# Nanobody variants against competence protein ComFB

The starting design is a 118-residue nanobody (VHH) that sits against a largely helical surface of competence protein ComFB from Syntrophomonadaceae. All structures and changes in binding described here are computed, and none is an experimental observation.

Target sequence, possibly a single domain of the protein: MQIVNVVEKMVWDKMDAVLAKKQDICQCEKCRADIAAYALNKLKPRYVASSRGEVFVKAQYMDVGLAADVLVALTEAAEVVGKNPKHDKE

Starting design: EVQLVESGGGLVQPGGSLTLSCAASGFTFSKAVMAWYRQAPGKKRELVAGVFIDGITMYMDSVKGRFTISRDNAKNSVYLQMNSLRAEDTAVYYCAALTLGPDRRMYWGQGTLVTVSS

This is the structural model for those sequences.
């Protein structure tokens, strides 16, 4: 049995969809990580136990309110990071 | 007054198709997340599909590739195209709206029954 943060999984699951709407910002691995970190720091974590009930974990994952919070946080993160990318420009 | 009115439910054979419609009023439709939920007898209500204000969609795994959610902001309507229907899709389907901002609220329709049966 292990603990899973379903908010973190959802951030990564939704990253591509959010960035598809933001073609004017850098989408490299570093920027994607910065976006994820920024968004996660704005969200309350949601830990669940991962056990034989993986279907149950997925059911909790499917909440439109939680998904809306994640998408808002990701959208804000993409705009903030896109204005001030922190990857190497060396 | 917020109203969500579903239609399009009915009896259909496995492999068939249905289109559910939901007409909304009483809130700013273009600023709400719209979704379809379903509840089979003896089971918890579960999210089927959602469409966000920027057009991003989400689907439960078992319906991906078979169902398509869409919205028409000009008609204040949300739709669920259901293809390749299976017996396990039998449920009452509910239209839902999540209004965003400081007055964040979830509103529910009355539901429309979909029965998939041989």
């Amino acid at each position: 049995m292990q603990i899973v943060n379903v908010v973190e999984k959802m951030v990564w699951d939704k990253m591509d969809a959010v960035l598809a709407k933001k073609q004017d910002i850098c989408q490299c691995e570093k920027c994607r990580a910065d976006i994820a970190a920024y968004a996660l720091n704005k969200l309350k974590p949601r830990y669940v136990a991962s056990s034989r009930g993986e279907v149950f974990v997925k059911a909790q994952y499917m909440d439109v309110g939680l998904a809306a919070d994640v998408l808002v946080a990701l959208t804000e993160a993409a705009e903030v990071v896109g204005k001030n990318p922190k990857h190497d420009k060396e | 007054e917020v109203q969500l009115v579903e239609s399009g439910g009915g009896l259909v054979q496995p492999g068939g198709s249905l289109t559910l419609s939901c007409a909304a009023s009483g809130f700013t439709f273009s600023k709400a997340v719209m979704a379809w939920y379903r509840q089979a007898p003896g089971k918890k209500r579960e999210l089927v599909a959602g469409v966000f204000i920027d057009g991003i969609t989400m689907y439960m795994d078992s319906v991906k590739g078979r169902f398509t959610i869409s919205r028409d902001n000009a008609k204040n309507s949300v739709y669920l195209q259901m293809n390749s229907l299976r017996a396990e899709d039998t449920a009452v389907y509910y239209c839902a709206a999540l209004t965003l901002g400081p007055d964040r609220r979830m509103y529910w329709g009355q539901g429309t029954l979909v029965t998939v049966s041989s």

Residues are numbered sequentially along each chain, with no antibody numbering scheme. In the binder's CDR2, F52 rests against target A67, A68 and L71, and M58 against target A67. Binder I56 lies among target A17, V18, K21 and L71, and binder D54 makes a backbone hydrogen bond to K21. Framework residues Y37 and L47 join CDR3 residues L98 and M106 around target V64. Also in CDR3, R104 lies against target G65, hydrogen-bonds to its backbone and forms a salt bridge with target D69.

Each trial mutates the binder and is compared with the working design, the best one up to that point.

## Trial 1: Y59W

If the binder undergoes Y59W, its complex with the target is predicted to form less readily. Y59, in CDR2, has no lasting contact with the target, and the tryptophan variant cannot be placed reliably. The larger ring may be hard to accommodate, but the contacts do not explain the loss.

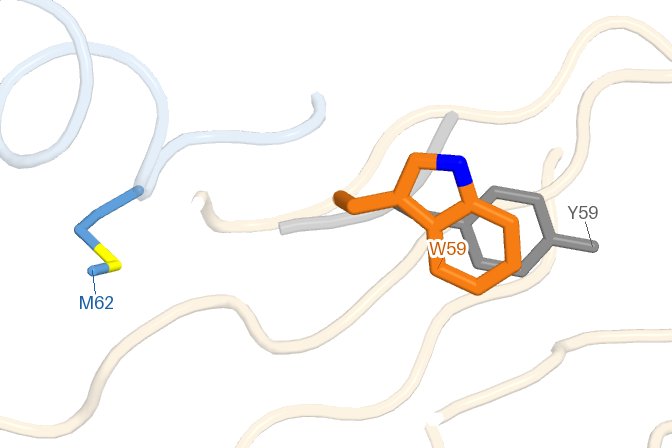
Y59W near target M62, with the old side chain in gray, the new one in orange and the target's residues in blue. These views use one predicted model apiece and draw its polar contacts as dashes; a bond that most other predictions lack is treated as absent in the text.

## Trial 2: F52E

When F52E is modeled, the complex is greatly destabilized. F52 covers target A67, A68 and L71, whereas the glutamate variant has no dependable placement. This nonpolar patch probably offers nothing to offset the cost of burying a negative charge.

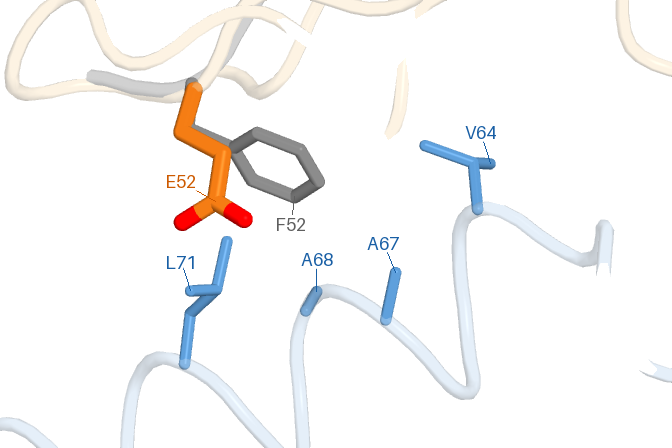
F52E laid onto the earlier design's pose, with target V64, A67, A68 and L71.

## Trial 3: Y59V

The Y59V change is about neutral for predicted binding and is not kept. Neither residue holds a contact with the target. Elsewhere, binder Y37 gains a hydrogen bond to the backbone of target V64 and binder L47 meets target D63, with no clear net benefit.

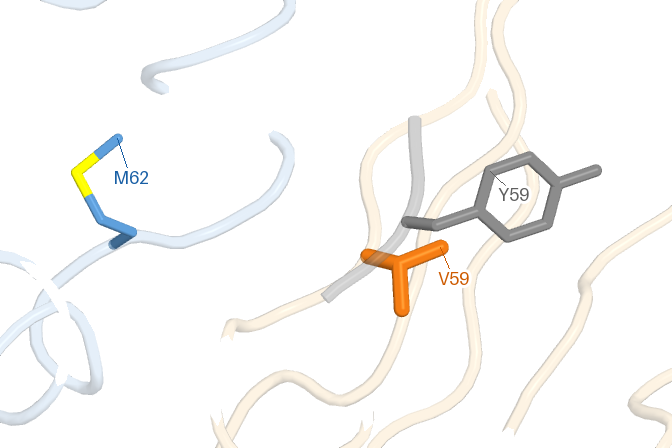
Y59V near target M62.

## Trial 4: D54L

With D54L, the complex is expected to form more readily, and this variant becomes the working design. Leucine keeps the backbone hydrogen bond to target K21 and adds packing against that residue. Lysine has a long hydrocarbon stem below its charged tip, which may explain why a nonpolar neighbor suits it here.

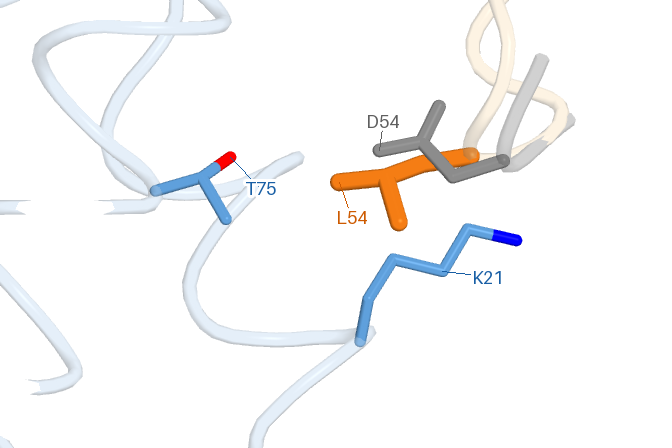
D54L with target K21 and T75.

## Trial 5: Y59F/R104K

When Y59F/R104K is modeled, the complex is essentially unaffected, and the working design stands. Binder position 59 only grazes target M62 with either ring. K104 loses the arginine's contacts with target G65 but retains the salt bridge to D69, suggesting that the charge pair is the more important interaction.

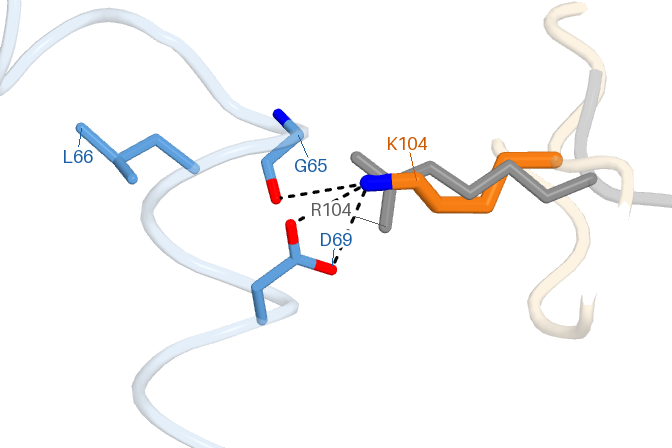
R104K with target G65, L66 and D69.

## Trial 6: V33M/L98Q

The V33M/L98Q change badly hurts predicted binding. In the working design, V33 of CDR1 and L98 of CDR3 both touch target V64, while the variant finds no well-defined position. Methionine may crowd this spot, or glutamine may be too polar for it, but the two effects cannot be separated.

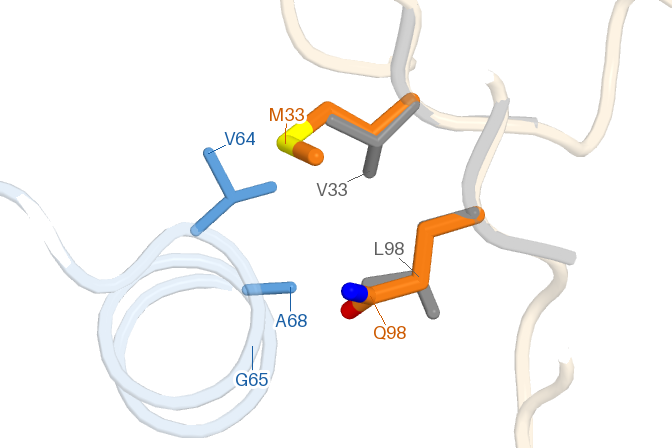
V33M/L98Q laid onto the earlier design's pose, with target V64, G65 and A68.

## Trial 7: M34L/M58Q

If the binder undergoes M34L/M58Q, the complex is predicted to form more readily, and both mutations join D54L in the working design. Position 34, in CDR1, has no stable target contact before or after. At position 58, methionine's packing against target M62 and A67 gives way to hydrogen bonds from glutamine to target K14 and the backbone of Y61. These bonds are a plausible source of the gain, although neither mutation is tested alone.

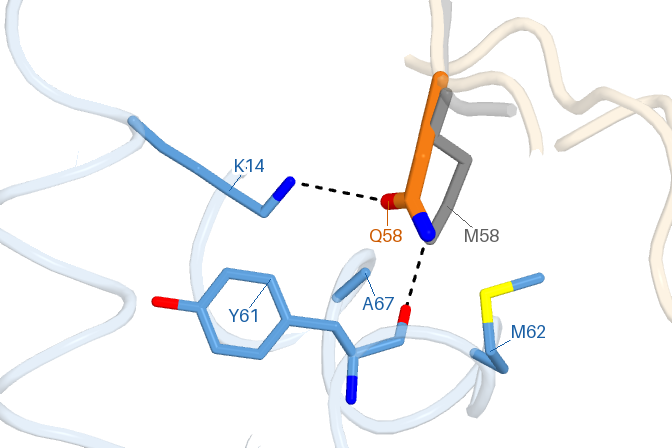
M58Q with target K14, Y61, M62 and A67.

## Trial 8: L54V

Modeling L54V gives a less stable complex. In the working design, L54 now lies against both K21 and T75 of the target, whereas valine only brushes K21. Valine is also nonpolar but is shorter, so reach appears to matter here.

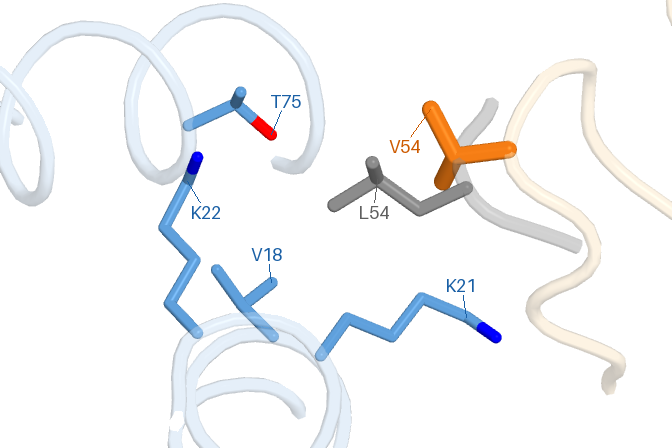
L54V with target V18, K21, K22 and T75.

## Trial 9: F52V/L98F

The F52V/L98F change sharply weakens computed binding. Binder F52 spans target V64, A67, A68 and L71, and binder L98 touches V64, but the variant's placement is uncertain. Valine may leave the patch underfilled and phenylalanine may crowd V64, and either could account for the loss.

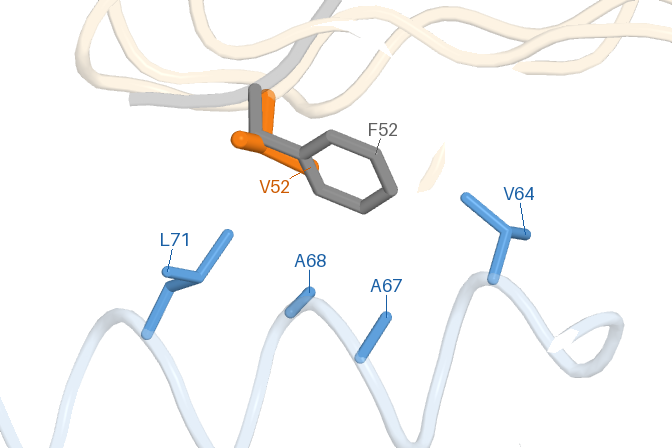
F52V with target V64, A67, A68 and L71.

## Trial 10: I56Q/R104E

With I56Q/R104E, the complex is expected to form far less readily. No reliable arrangement emerges, so any explanation rests on the old contacts. Glutamine brings a polar group to the site that I56 fills among target A17, V18, K21 and L71. Glutamate replaces the positive partner of target D69 with a like charge. Both mutations could contribute.

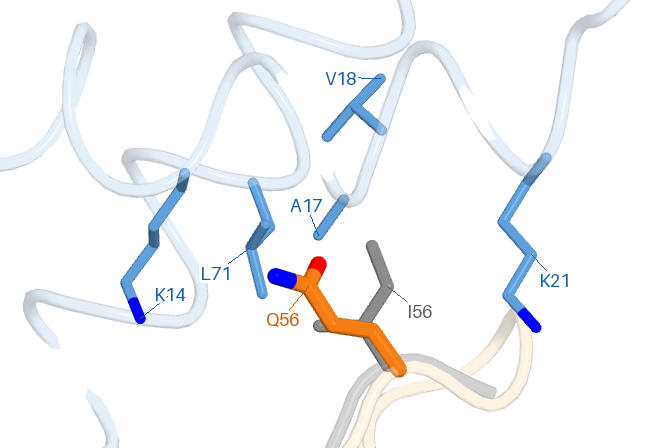
I56Q laid onto the earlier design's pose, with target K14, A17, V18, K21 and L71.

## Trial 11: R104S

When R104S is modeled, the complex is strongly destabilized. Arginine engages target G65 and D69, and with serine the binder has no settled position. Serine is short and uncharged, so it cannot form the salt bridge and probably cannot reach the G65 backbone.

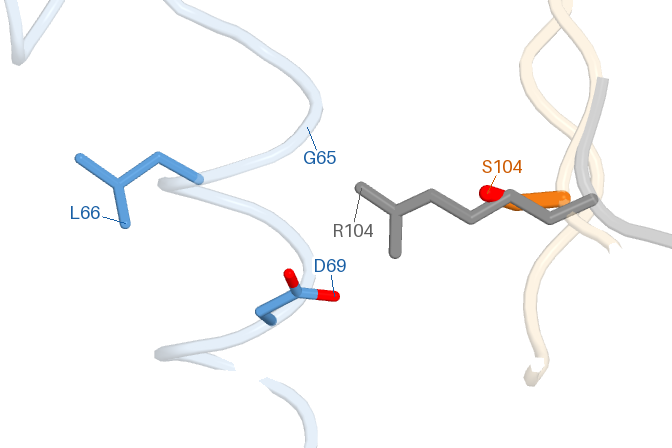
R104S laid onto the earlier design's pose, with target G65, L66 and D69.

## Trial 12: I56L

The I56L change severely hurts predicted binding. Isoleucine fits among target A17, V18, K21 and L71, yet the leucine variant cannot be positioned with any certainty. The two side chains share size and nonpolar character but branch at different carbons, which suggests that this site is selective for shape.

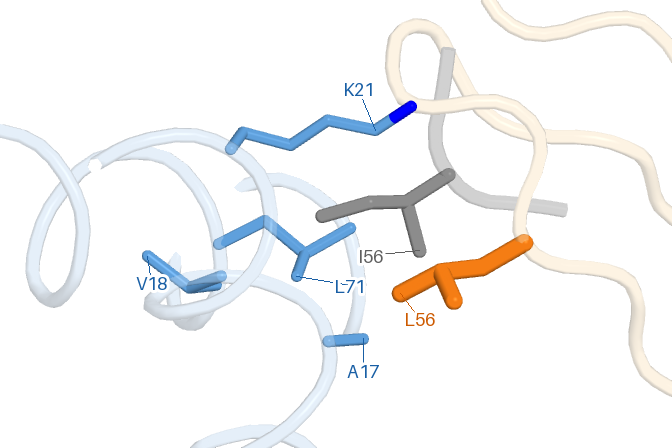
I56L with target A17, V18, K21 and L71.

## Trial 13: I53M/Q58H

If the binder undergoes I53M/Q58H, the complex is predicted to form less readily. I53, in CDR2, sits against target L71 and V72, while methionine only skims A68 and V72. Histidine at 58 leans on target Y61 but lacks glutamine's hydrogen bonds to K14 and the Y61 backbone. Looser packing, lost bonds or both may be responsible.

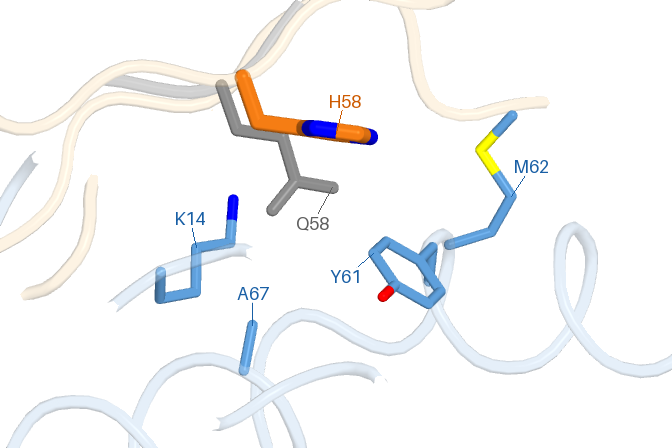
Q58H with target K14, Y61, M62 and A67.

## Trial 14: L54N

With L54N, the modeled complex is destabilized. Asparagine makes a backbone hydrogen bond to target K21 but gives up leucine's packing against K21 and T75. It thus resembles the original aspartate without the charge, implying that leucine's advantage goes beyond removing an acid.

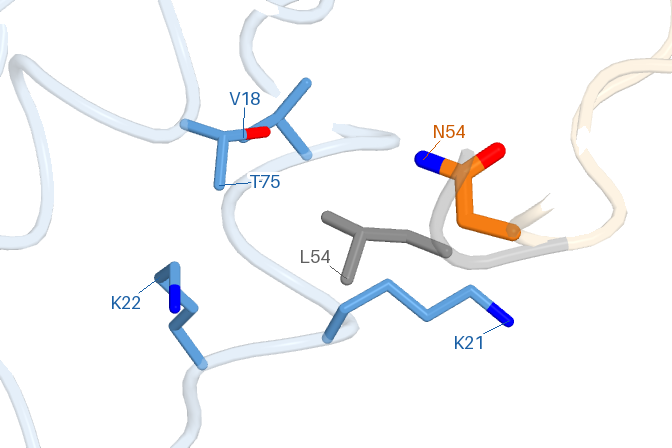
L54N with target V18, K21, K22 and T75.

## Trial 15: R104H

The R104H change greatly reduces predicted binding. Histidine hydrogen-bonds to target D69, but the salt bridge and the contacts with G65 disappear. Shorter than arginine and mostly uncharged at neutral pH, it seems a poor substitute for a long cationic side chain.

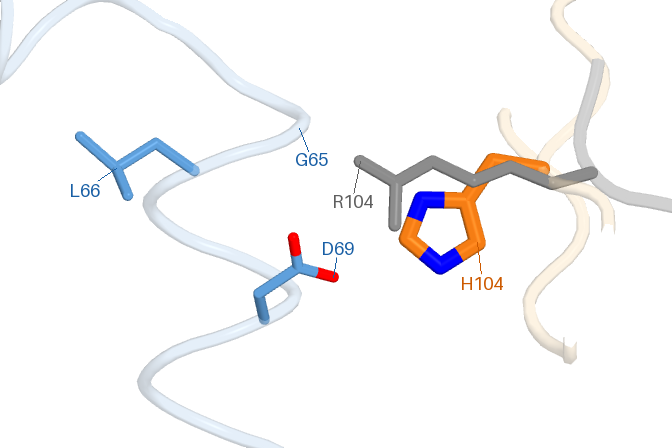
R104H with target G65, L66 and D69.

## Trial 16: R104L

With R104L, the complex is expected to form much less readily. The variant has no trustworthy placement, and a leucine side chain can neither pair with target D69 nor hydrogen-bond to the G65 backbone as arginine does. Nonpolar bulk apparently does not compensate.

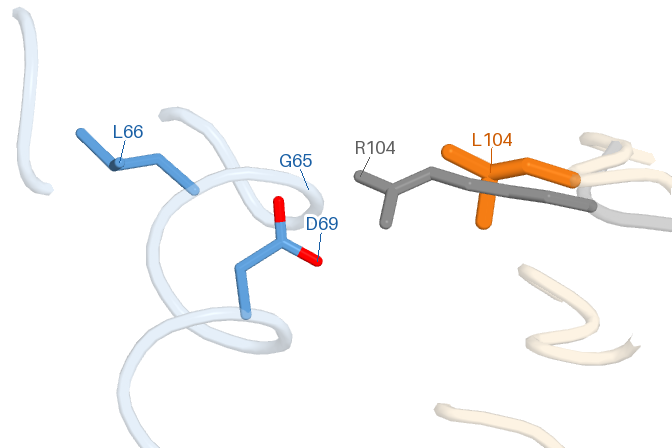
R104L laid onto the earlier design's pose, with target G65, L66 and D69.

## Trial 17: L54E/Q58I

When L54E/Q58I is modeled, the complex loses stability. E54 lies against target K21 and makes a backbone hydrogen bond to it, but forms no salt bridge and loses leucine's contact with T75. I58 trades glutamine's hydrogen bonds for glancing contact with target K14, Y61 and V64. Binder I56 also loses its packing against K21. The decline cannot be assigned to either mutation alone.

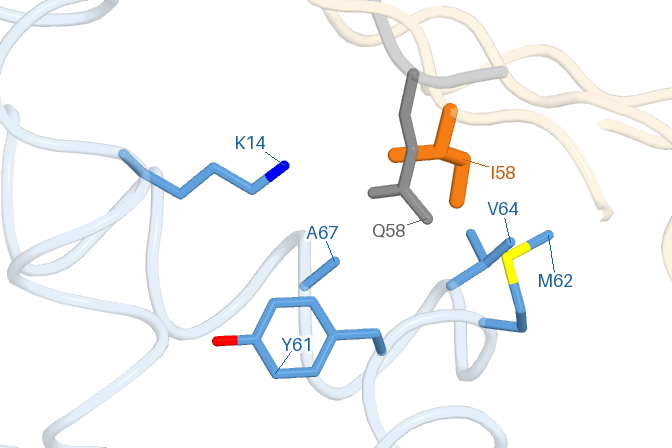
Q58I with target K14, Y61, M62, V64 and A67.

## Trial 18: L98R

The L98R change hurts computed binding by a wide margin. Leucine's contact with target V64 is lost. The new arginine lies against target G65, bonds to its backbone and forms a salt bridge with D69, while binder L100 gains contact with target V72. Binder R104, however, loses its own hydrogen bond to G65. The two arginines probably compete for one site, so the new interactions largely duplicate existing ones at the expense of covering V64.

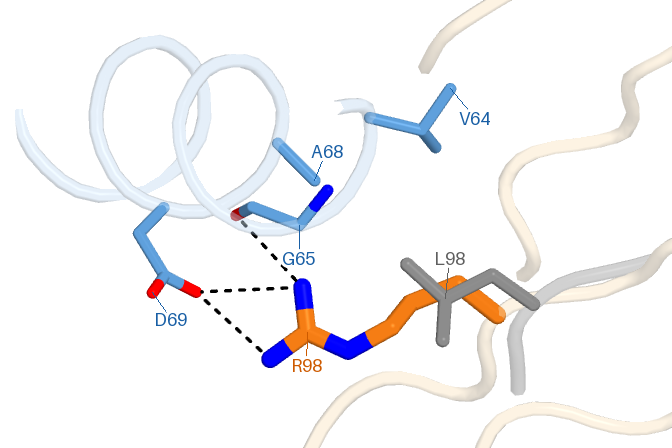
L98R with target V64, G65, A68 and D69.

## Trial 19: G55D

If the binder undergoes G55D, the complex is predicted to form more readily, and the mutation is kept. Neither glycine nor aspartate at this CDR2 position makes a persistent target contact, so the contacts leave the gain unexplained. An effect on loop shape or a long-range attraction to the target's lysines is possible.

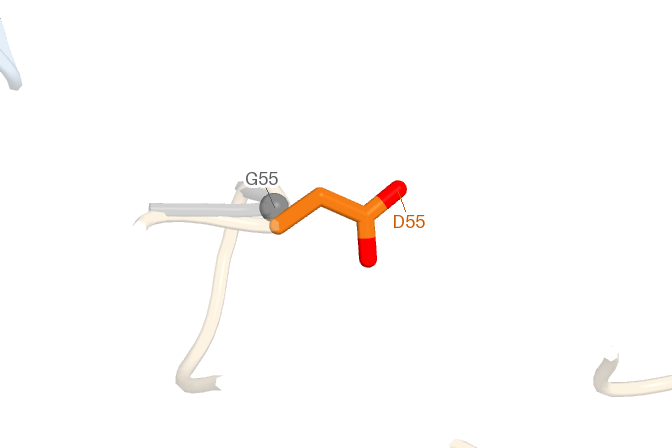
G55D, with no target residue close enough to be drawn.

## The final design

The best design overall carries M34L/D54L/G55D/M58Q and is predicted to bind far better than the starting design.

Final sequence: EVQLVESGGGLVQPGGSLTLSCAASGFTFSKAVLAWYRQAPGKKRELVAGVFILDITQYMDSVKGRFTISRDNAKNSVYLQMNSLRAEDTAVYYCAALTLGPDRRMYWGQGTLVTVSS

Its interface is modeled with moderate confidence. CDR2 supplies much of it: F52 covers target V64, A67, A68 and L71, I53 meets L71, V72 and T75, and L54 rests against K21. Binder I56, Q58 and L98 keep their partners, and R104 keeps its hydrogen bond and salt bridge. From the framework, L47 touches target M62 and V64, and D61 forms a salt bridge with target K58.

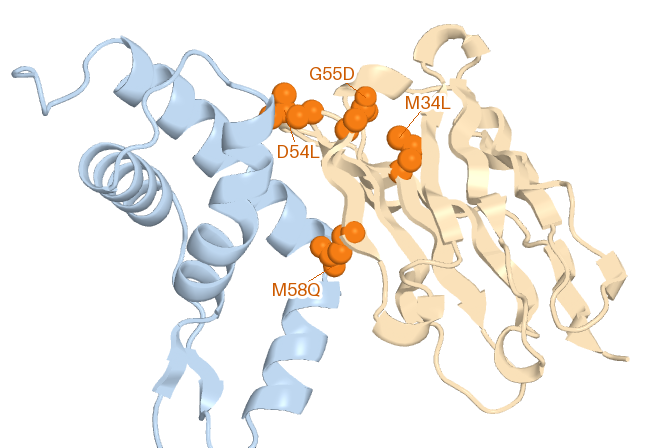
The whole final complex, with the target in pale blue, the binder in pale orange and the side chains that differ from the start as orange spheres.

## What ComFB wants from a binder

The predictions favor a closely fitted nonpolar center with polar contacts at its edges. The center calls for phenylalanine at binder position 52, over target A67, A68 and L71, and isoleucine at 56, where even leucine is poorly tolerated. Leucine is preferred at 98, against target V64, and at 54, where it is long enough to lie against target K21. Isoleucine also appears to suit position 53, although it is changed only in a pair.

At the edges, the predictions favor a long, positively charged side chain at 104 for target D69, either arginine or, judging from one double mutant, lysine. Glutamine at 58 supplies hydrogen bonds to target K14 and the Y61 backbone, with support again limited to paired mutations. Aspartate is favored over glycine at 55 for reasons that remain unclear.

The same predictions argue against a negative charge at 52, a second arginine at 98, neutral or acidic residues at 104, and short side chains at 54. Position 59 accepts valine or phenylalanine without benefit, but tryptophan there is best avoided.